The target was a DUF937 domain-containing protein from Hyphomicrobiales.

Target sequence: MGILDGLLGNVLSALKGQGSSPEALGETLNKALANTQFGSLDGVLSQLQSSGLGTQVASWLGQGDNLPISADELRSALGNEQLQKLGTQLGIPMDQVGELLAKVLPPTVDKLSPDGMLKPPIGPTPG

Starting nanobody, numbered sequentially along the chain: QVQLQESGGGLVQAGGSLRLSCAASGSPGIILRMDWDRQAPGKQRELVATIDNAGSTDYADSVKGRFTISRDNAKNTVYLQMNSLKPEDTAVYYCNAGVHYLLSGSYNYWGQGTQVTVSS

Structure prediction before any mutation:
């Protein structure tokens, strides 16, 4: 998995609190997630929302304080197979993947969310 | 990208009920909000009901107490239960979803609309 070695370094730097931007961390996580069924952070959040964790996801998208999420909730919503795939990409055990996501998802999503309320555009969005 | 498919419209007598459905499929973006809008002939489109990803709802004054919006997150489907229908509820009802992609921004998607006709 040579093409993912740089991704691991970026994630580990973010975990240590070093100054990666939320965009860089999000892009790094998206690359690691590309080999999972979720494909991206957006896919992870969509799965959390569908799995009964929508209140947590909503809190991260700019509604007050960020509600926490546990590694167990992440394992339950995302599934052991997909977390194991992500752990393989990151070079860490599956349990550490859950802890990683529990730590980084709320602040990363908060920083990448829109600041205000979504306004509908006029007319359909081209596909 | 998200596709929205409305269903449940039709012809109903005043006082009757209908339940509209809007199923979202496609891209795995984050659905922040789903709305029902309506447009009667010769009128401007108006917001009827909204529900956000935390489950908070709001309604146009003209439908409060008669219409209920709800969401099934497992099916990515939103519903509009319409009770005590009146002829002035006659309109095309549109589903709208606000979707956020963490690295790409926020977009609105519209369904094709479903006709509701309330006869007196």
């Amino acid at each position: 998995m040579g093409i993912l070695d740089g991704l691991l370094g970026n994630v580990l730097s973010a975990l240590k609190g070093q100054g990666s931007s939320p965009e860089a961390l999000g892009e790094t996580l998206n690359k690691a997630l590309a080999n999972t069924q979720f494909g991206s952070l957006d896919g992870v959040l969509s799965q959390l929302q569908s799995s009964g964790l929508g209140t947590q996801v909503a809190s991260w998208l700019g509604q007050g304080d960020n509600l926490p999420i546990s590694a167990d909730e992440l394992r339950s919503a995302l599934g052991n197979e997909q977390l194991q795939k992500l752990g393989t990409q990151l070079g860490i055990p599956m349990d550490q993947v859950g802890e990683l996501l529990a730590k980084v998802l709320p602040p990363t999503v908060d920083k990448l969310s829109p600041d205000g309320m979504l306004k509908p555009p006029i007319g359909p969005t081209p596909g | 990208q998200v596709q929205l498919q409305e269903s449940g419209g039709g012809l109903v007598q005043a006082g009757g009920s209908l339940r509209l459905s809007c199923a979202a499929s496609g891209s795995p973006g984050i659905i922040l909000r789903m709305d029902w809008d309506r447009q009667a002939p010769g009128k401007q489109r108006e917001l009827v009901a909204t529900i956000d990803n935390a489950g908070s709802t709001d309604y146009a004054d003209s439908v409060k107490g008669r219409f209920t919006i709800s969401r099934d997150n497992a099916k990515n489907t939103v519903y509009l239960q319409m009770n005590s229908l009146k002829p002035e509820d006659t309109a095309v009802y549109y589903c709208n979803a606000g979707v956020h992609y963490l690295l790409s921004g926020s977009y609105n998607y519209w369904g094709q609309g479903t006709q509701v006709t309330v006869s007196s």

All structures and changes in binding described here were computed, and none was checked by experiment.

The first mutant changed the binder's Gly29 to Ser, in CDR1, where the glycine grazed the target's Asp42 and Ser46. The replacement was predicted to be tolerated, with no gain, and the starting design remained the reference. Serine kept both light contacts, although binder Ile31 lost its backbone hydrogen bond to target Gln49. A side chain this small apparently fitted without adding anything useful.

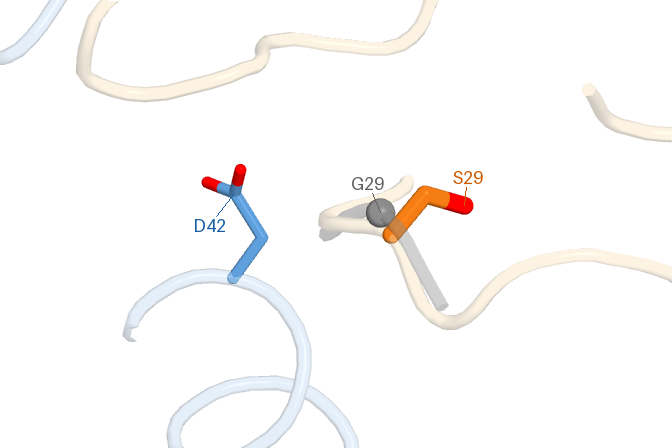
Gly29 to Ser near Asp42, with the old side chain gray, the new one orange and target residues blue. Only one of the repeated predictions is pictured each time, with dashes for its possible hydrogen bonds; the text counts only contacts that most of the models share.

In CDR3, Ser106 lay lightly against the target's Pro114 and Leu118. Changing Ser106 to Ala was predicted to be severely damaging, and the model could no longer place the binder with confidence. Such faint contacts did not explain the loss, but the hydroxyl may have helped hold the loop in shape.

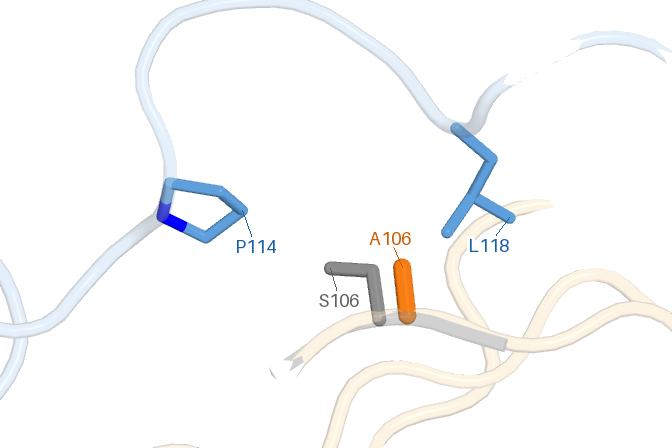
Ser106 to Ala, with target Pro114 and Leu118.

Its neighbor Tyr107 had only a glancing contact with target Leu118. With Tyr107 to Gly, the binder was predicted to bind worse, and no reliable pose emerged. Exchanging a large ring for the most flexible residue could have loosened CDR3.

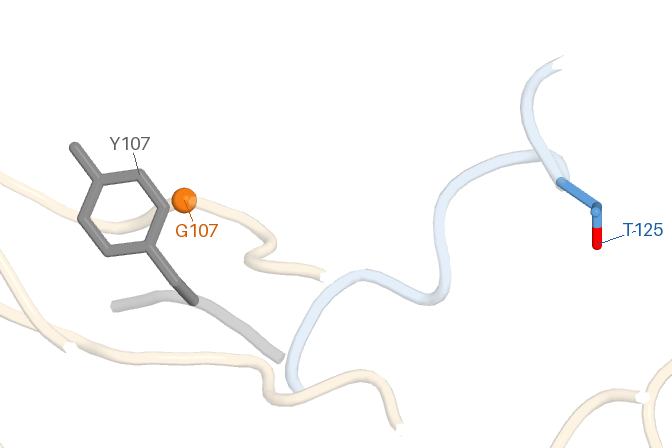
Tyr107 to Gly, with target Thr125.

Val99 to Thr altered another CDR3 residue that just reached target Leu118. By the model, this mutant was less likely to bind, and its placement was uncertain. Threonine has nearly the shape of valine but carries a hydroxyl in place of a methyl, so the position probably needed a nonpolar side chain.

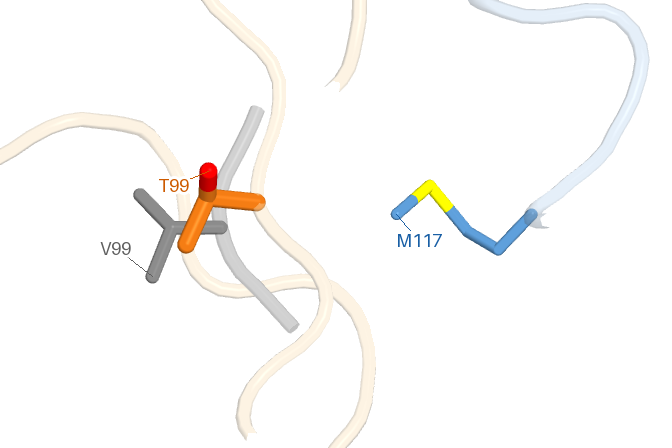
Val99 to Thr, with target Met117.

Tyr107 to His revisited the tyrosine at the edge of target Leu118. This replacement was predicted to be damaging, and it left no dependable pose. A smaller, more polar ring was no substitute, suggesting that tyrosine's bulk supported the loop in a way its target contact did not reveal.

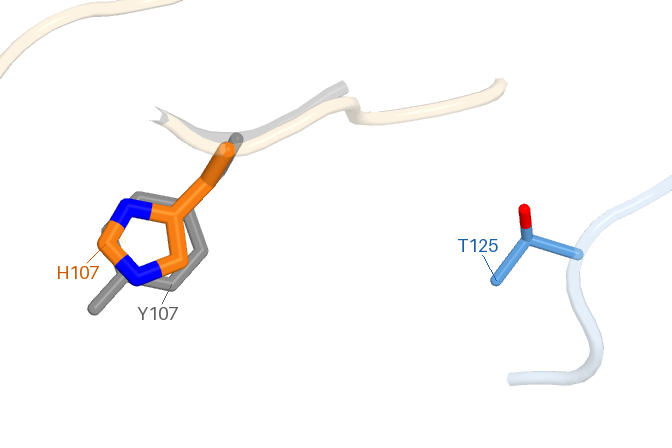
Tyr107 to His, with target Thr125.

Leu103, also in CDR3, rested against the target's Glu27 and Leu112. The mutant with Leu103 to Tyr was predicted to bind better and became the reference. Tyrosine retained both contacts, added packing with target Asn30 and formed a hydrogen bond to the backbone of Glu27. A ring tipped with a hydroxyl seemed well suited to a patch that mixed nonpolar and polar groups.

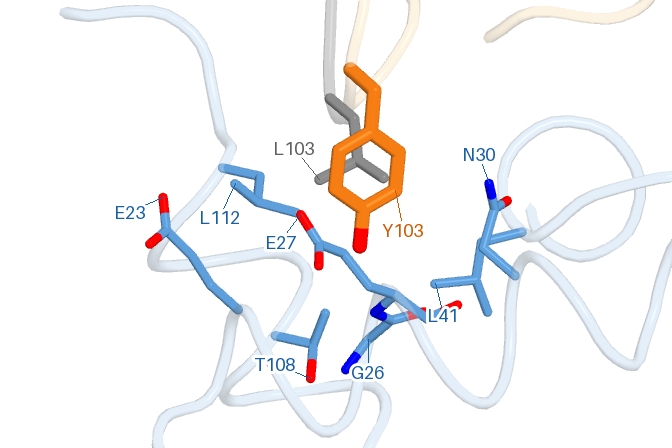
Leu103 to Tyr among target Glu27, Asn30, Leu41 and Leu112.

On this new background, Gly29 to His replaced the glycine that skimmed target Asp42 and Ser46. The model judged the mutant far less likely to bind and found no convincing pose. Since serine had been accepted, the imidazole ring was probably too large for the gap beside the target helix.

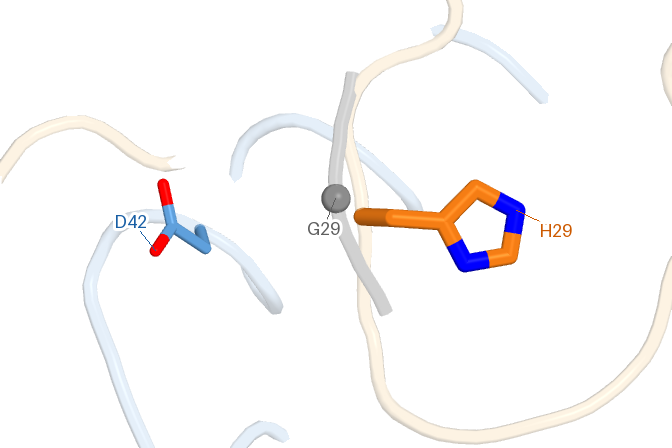
Gly29 to His, with target Asp42.

Tyr101 to Ala shortened a CDR3 side chain that packed against target Asp42. Binding was predicted to be much worse, with no well-defined complex. A methyl group could not cover the same surface as the ring, and the loss may also have unsettled neighboring binder Leu102, which gripped the same part of the target.

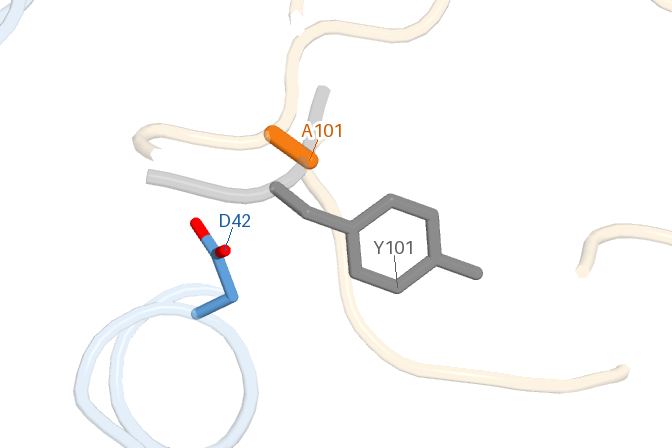
Tyr101 to Ala, with target Asp42.

Gly29 to Pro returned to the light CDR1 contact with target Asp42 and Ser46. It was predicted to be highly damaging, and the binder's position became uncertain. Proline restricts the backbone and removes its amide hydrogen, either of which could have disturbed a turn that accommodated glycine or serine.

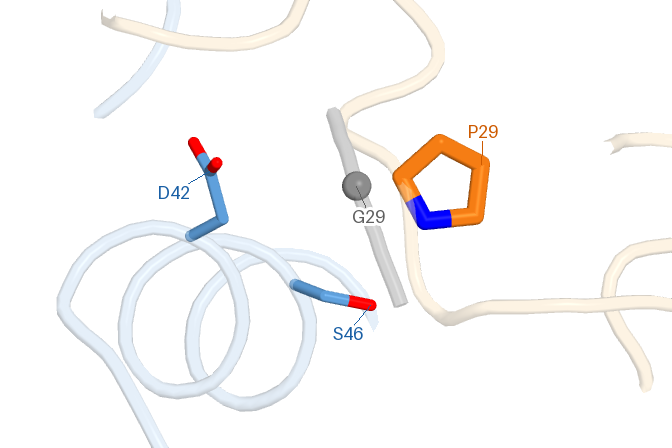
Gly29 to Pro, with target Asp42 and Ser46.

The binder's Asp35, at the end of CDR1, packed against target Lys119 and formed a salt bridge with it. Asp35 to Trp gave a mutant that was predicted to bind worse. The tryptophan lay against target Pro124 instead, and the pose moved. Binder Gly29 gained a backbone hydrogen bond to Ser46, but Arg33, Asn53 and His100 lost contacts with the target's Lys119, Ala58 and Leu112, respectively. The new packing apparently did not repay the lost charge pair and the rearrangement.

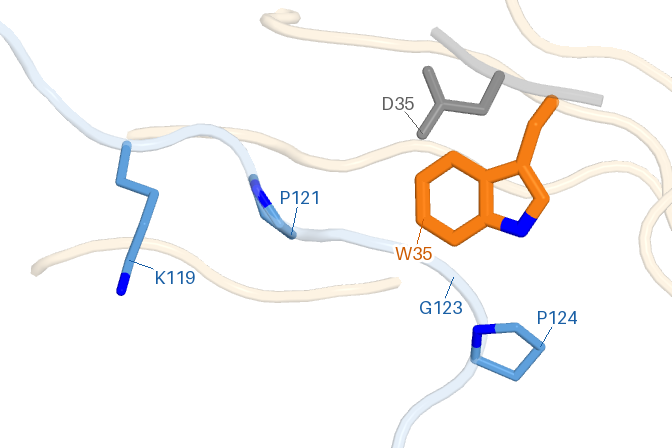
Asp35 to Trp, with target Lys119, Pro121 and Pro124.

Pro28 to Leu changed a CDR1 residue that sat against target Gly43. The replacement was predicted to be advantageous and joined Tyr103 in the reference. Leucine made only a faint contact with target Ser46, so direct packing did not account for the gain. Removing proline's constraint may have let the loop settle more favorably.

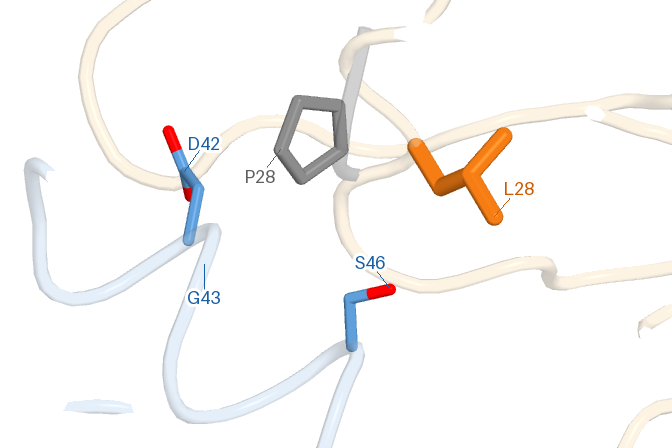
Pro28 to Leu, with target Asp42, Gly43 and Ser46.

Binder Ile31 hydrogen-bonded to target Gln49 through its backbone. After Ile31 to Phe, the design was less likely to bind, by the model. That bond survived, while binder Asn73 gained a backbone hydrogen bond to target Ser50 and binder Asn108 gained packing with Leu118. The contacts therefore did not explain the decline, though the ring may have fitted poorly within the nanobody itself.

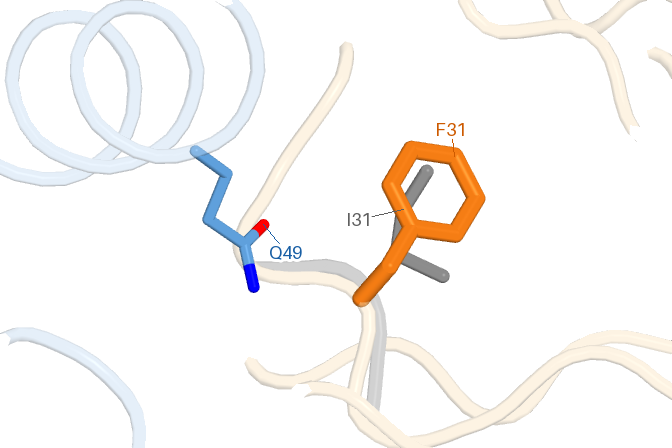
Ile31 to Phe, with target Gln49.

Arg33 to Met removed the charge from a CDR1 residue that leaned on target Leu118. Predicted binding was about the same, and the reference was kept. Methionine only brushed target Lys119, which now formed salt bridges with binder Asp35 and Asp37 and packed with Asn108. Binder His100 lost its contact with target Ser113. These gains and losses may have cancelled.

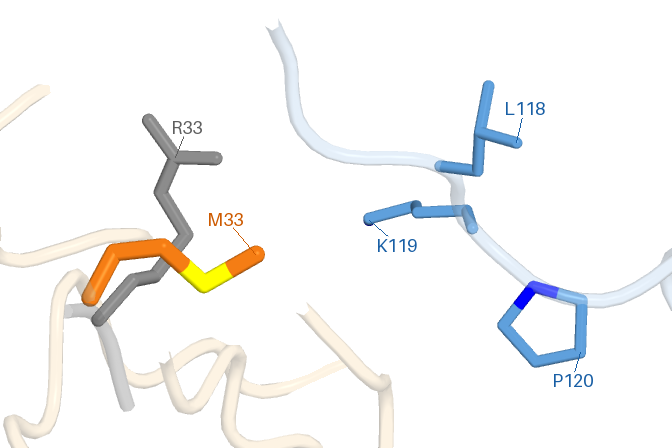
Arg33 to Met, with target Leu118, Lys119 and Pro120.

Arg33 to Gly removed the same side chain from target Leu118 altogether. This was predicted to be tolerated, without benefit, so arginine stayed. Glycine made just a slight contact with target Pro120. Together, the two replacements suggested that neither charge nor length mattered much here.

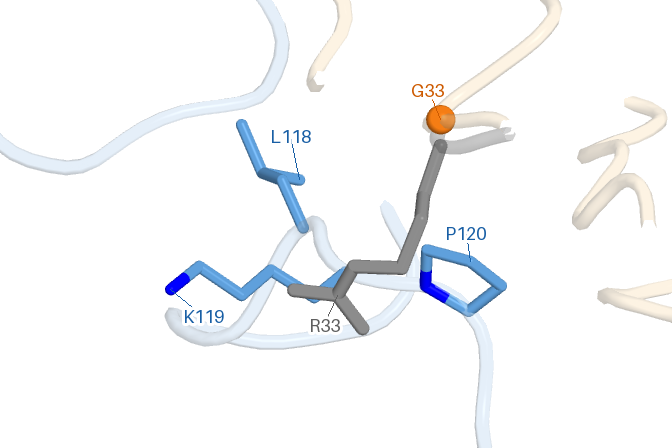
Arg33 to Gly, with target Leu118, Lys119 and Pro120.

Ile30 in CDR1 nestled against the target's Leu45, Val57 and Leu61. With Ile30 to Phe, the mutant was predicted to bind better, and it became the reference. The ring gave up Leu45, kept Val57 and Leu61, and reached target Gln49, Gly54, Ala58 and Met117. As the pose shifted, binder Leu32 moved from Leu118 to Met117, binder His100 left Leu112 and Ser113 for Leu61, and framework Asn76 hydrogen-bonded to target Ser50. The broad aromatic side chain probably filled this largely hydrophobic hollow more completely.

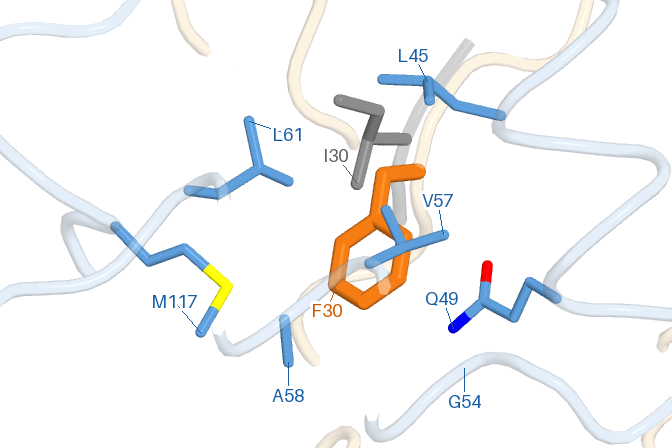
Ile30 to Phe among target Leu45, Gln49, Val57, Ala58, Leu61 and Met117.

In CDR2, Asn53 lay at the fringe of the target's Gln49, Ala58 and Met117. Asn53 to Arg was predicted to be strongly damaging. Arginine kept only weak contacts with Gln49 and Ala58, and the binder shifted. A long, charged side chain with no acidic partner may have been hard to accommodate beside the hollow.

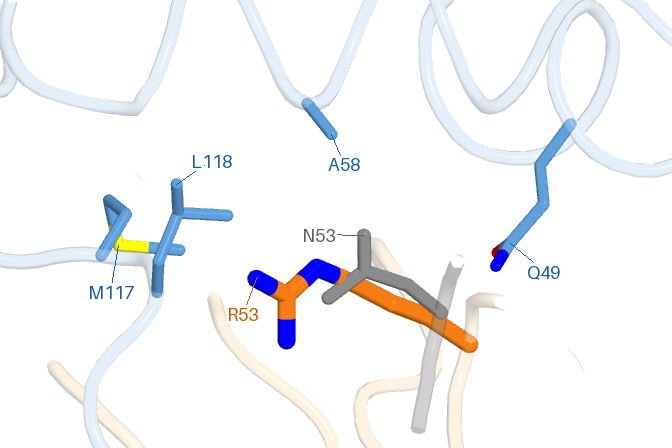
Asn53 to Arg, with target Gln49, Ala58, Met117 and Leu118.

Val99 to Trp enlarged a CDR3 residue that by now had no consistent contact with the target. The model rated this mutant much less likely to bind. Tryptophan made no lasting contact either, yet binder Leu32, Arg33 and Asn76 lost their interactions with target Met117, Pro120 and Ser50, respectively. Taken with the threonine result, this suggested that a compact, nonpolar residue here supported the binding loops from within.

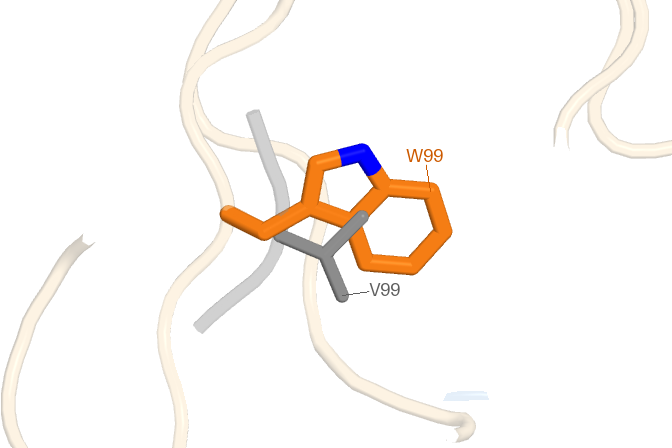
Val99 to Trp, with no target residue close enough to be drawn.

Gly29 to Leu was made where the glycine now lightly touched the target's Asp42, Ser46 and Gln49. The mutant was predicted to bind far worse and had no trustworthy pose. Leucine, like histidine, probably crowded the target helix, which pointed to limited space regardless of polarity.

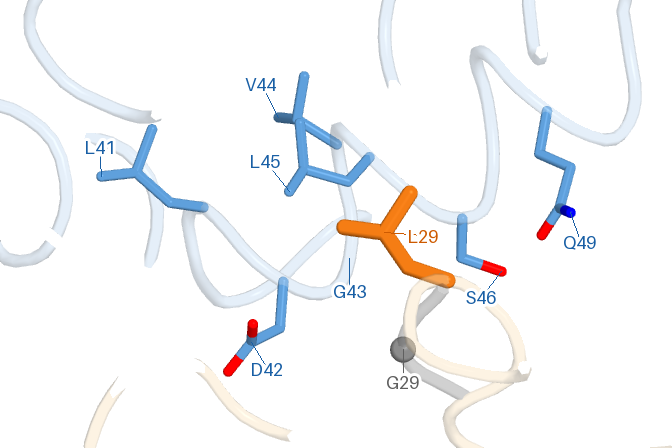
Gly29 to Leu, laid onto the earlier design's pose, with target Asp42, Leu45, Ser46 and Gln49.

The best design carried Pro28 to Leu, Ile30 to Phe and Leu103 to Tyr. It was predicted to bind far better than the starting nanobody, and its interface was modelled with confidence.

Final sequence: QVQLQESGGGLVQAGGSLRLSCAASGSLGFILRMDWDRQAPGKQRELVATIDNAGSTDYADSVKGRFTISRDNAKNTVYLQMNSLKPEDTAVYYCNAGVHYLYSGSYNYWGQGTQVTVSS

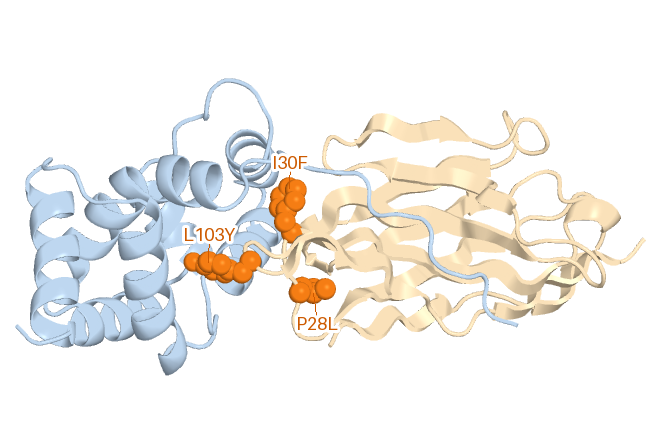
The whole final complex, with the target pale blue, the binder pale orange and the changed side chains as orange spheres.

Overall, the predictions favored an interface carried by CDR1 and CDR3. In CDR1, they favored an aromatic ring at position 30 against target Val57, Ala58, Leu61 and Met117, and leucine over proline at 28. The backbone of binder Ile31 bonded to Gln49, and Leu32 covered Met117 and Pro120. In CDR3, they favored tyrosine at 101 against target Asp42, and tyrosine at 103, which in the final model packed with Leu112 and hydrogen-bonded to Asn30. Between them, binder Leu102, never varied, lay against Leu41 and Leu45 and bonded to Asp42 through its backbone.

The predictions also favored keeping binder position 29 as glycine or serine and preserving Val99, Ser106 and Tyr107, despite their scant contact with the target. Position 33 was permissive. The replacements to avoid, by the model, were bulk or proline at 29, phenylalanine at 31, tryptophan at 35, arginine at 53 and loss of the ring at 101.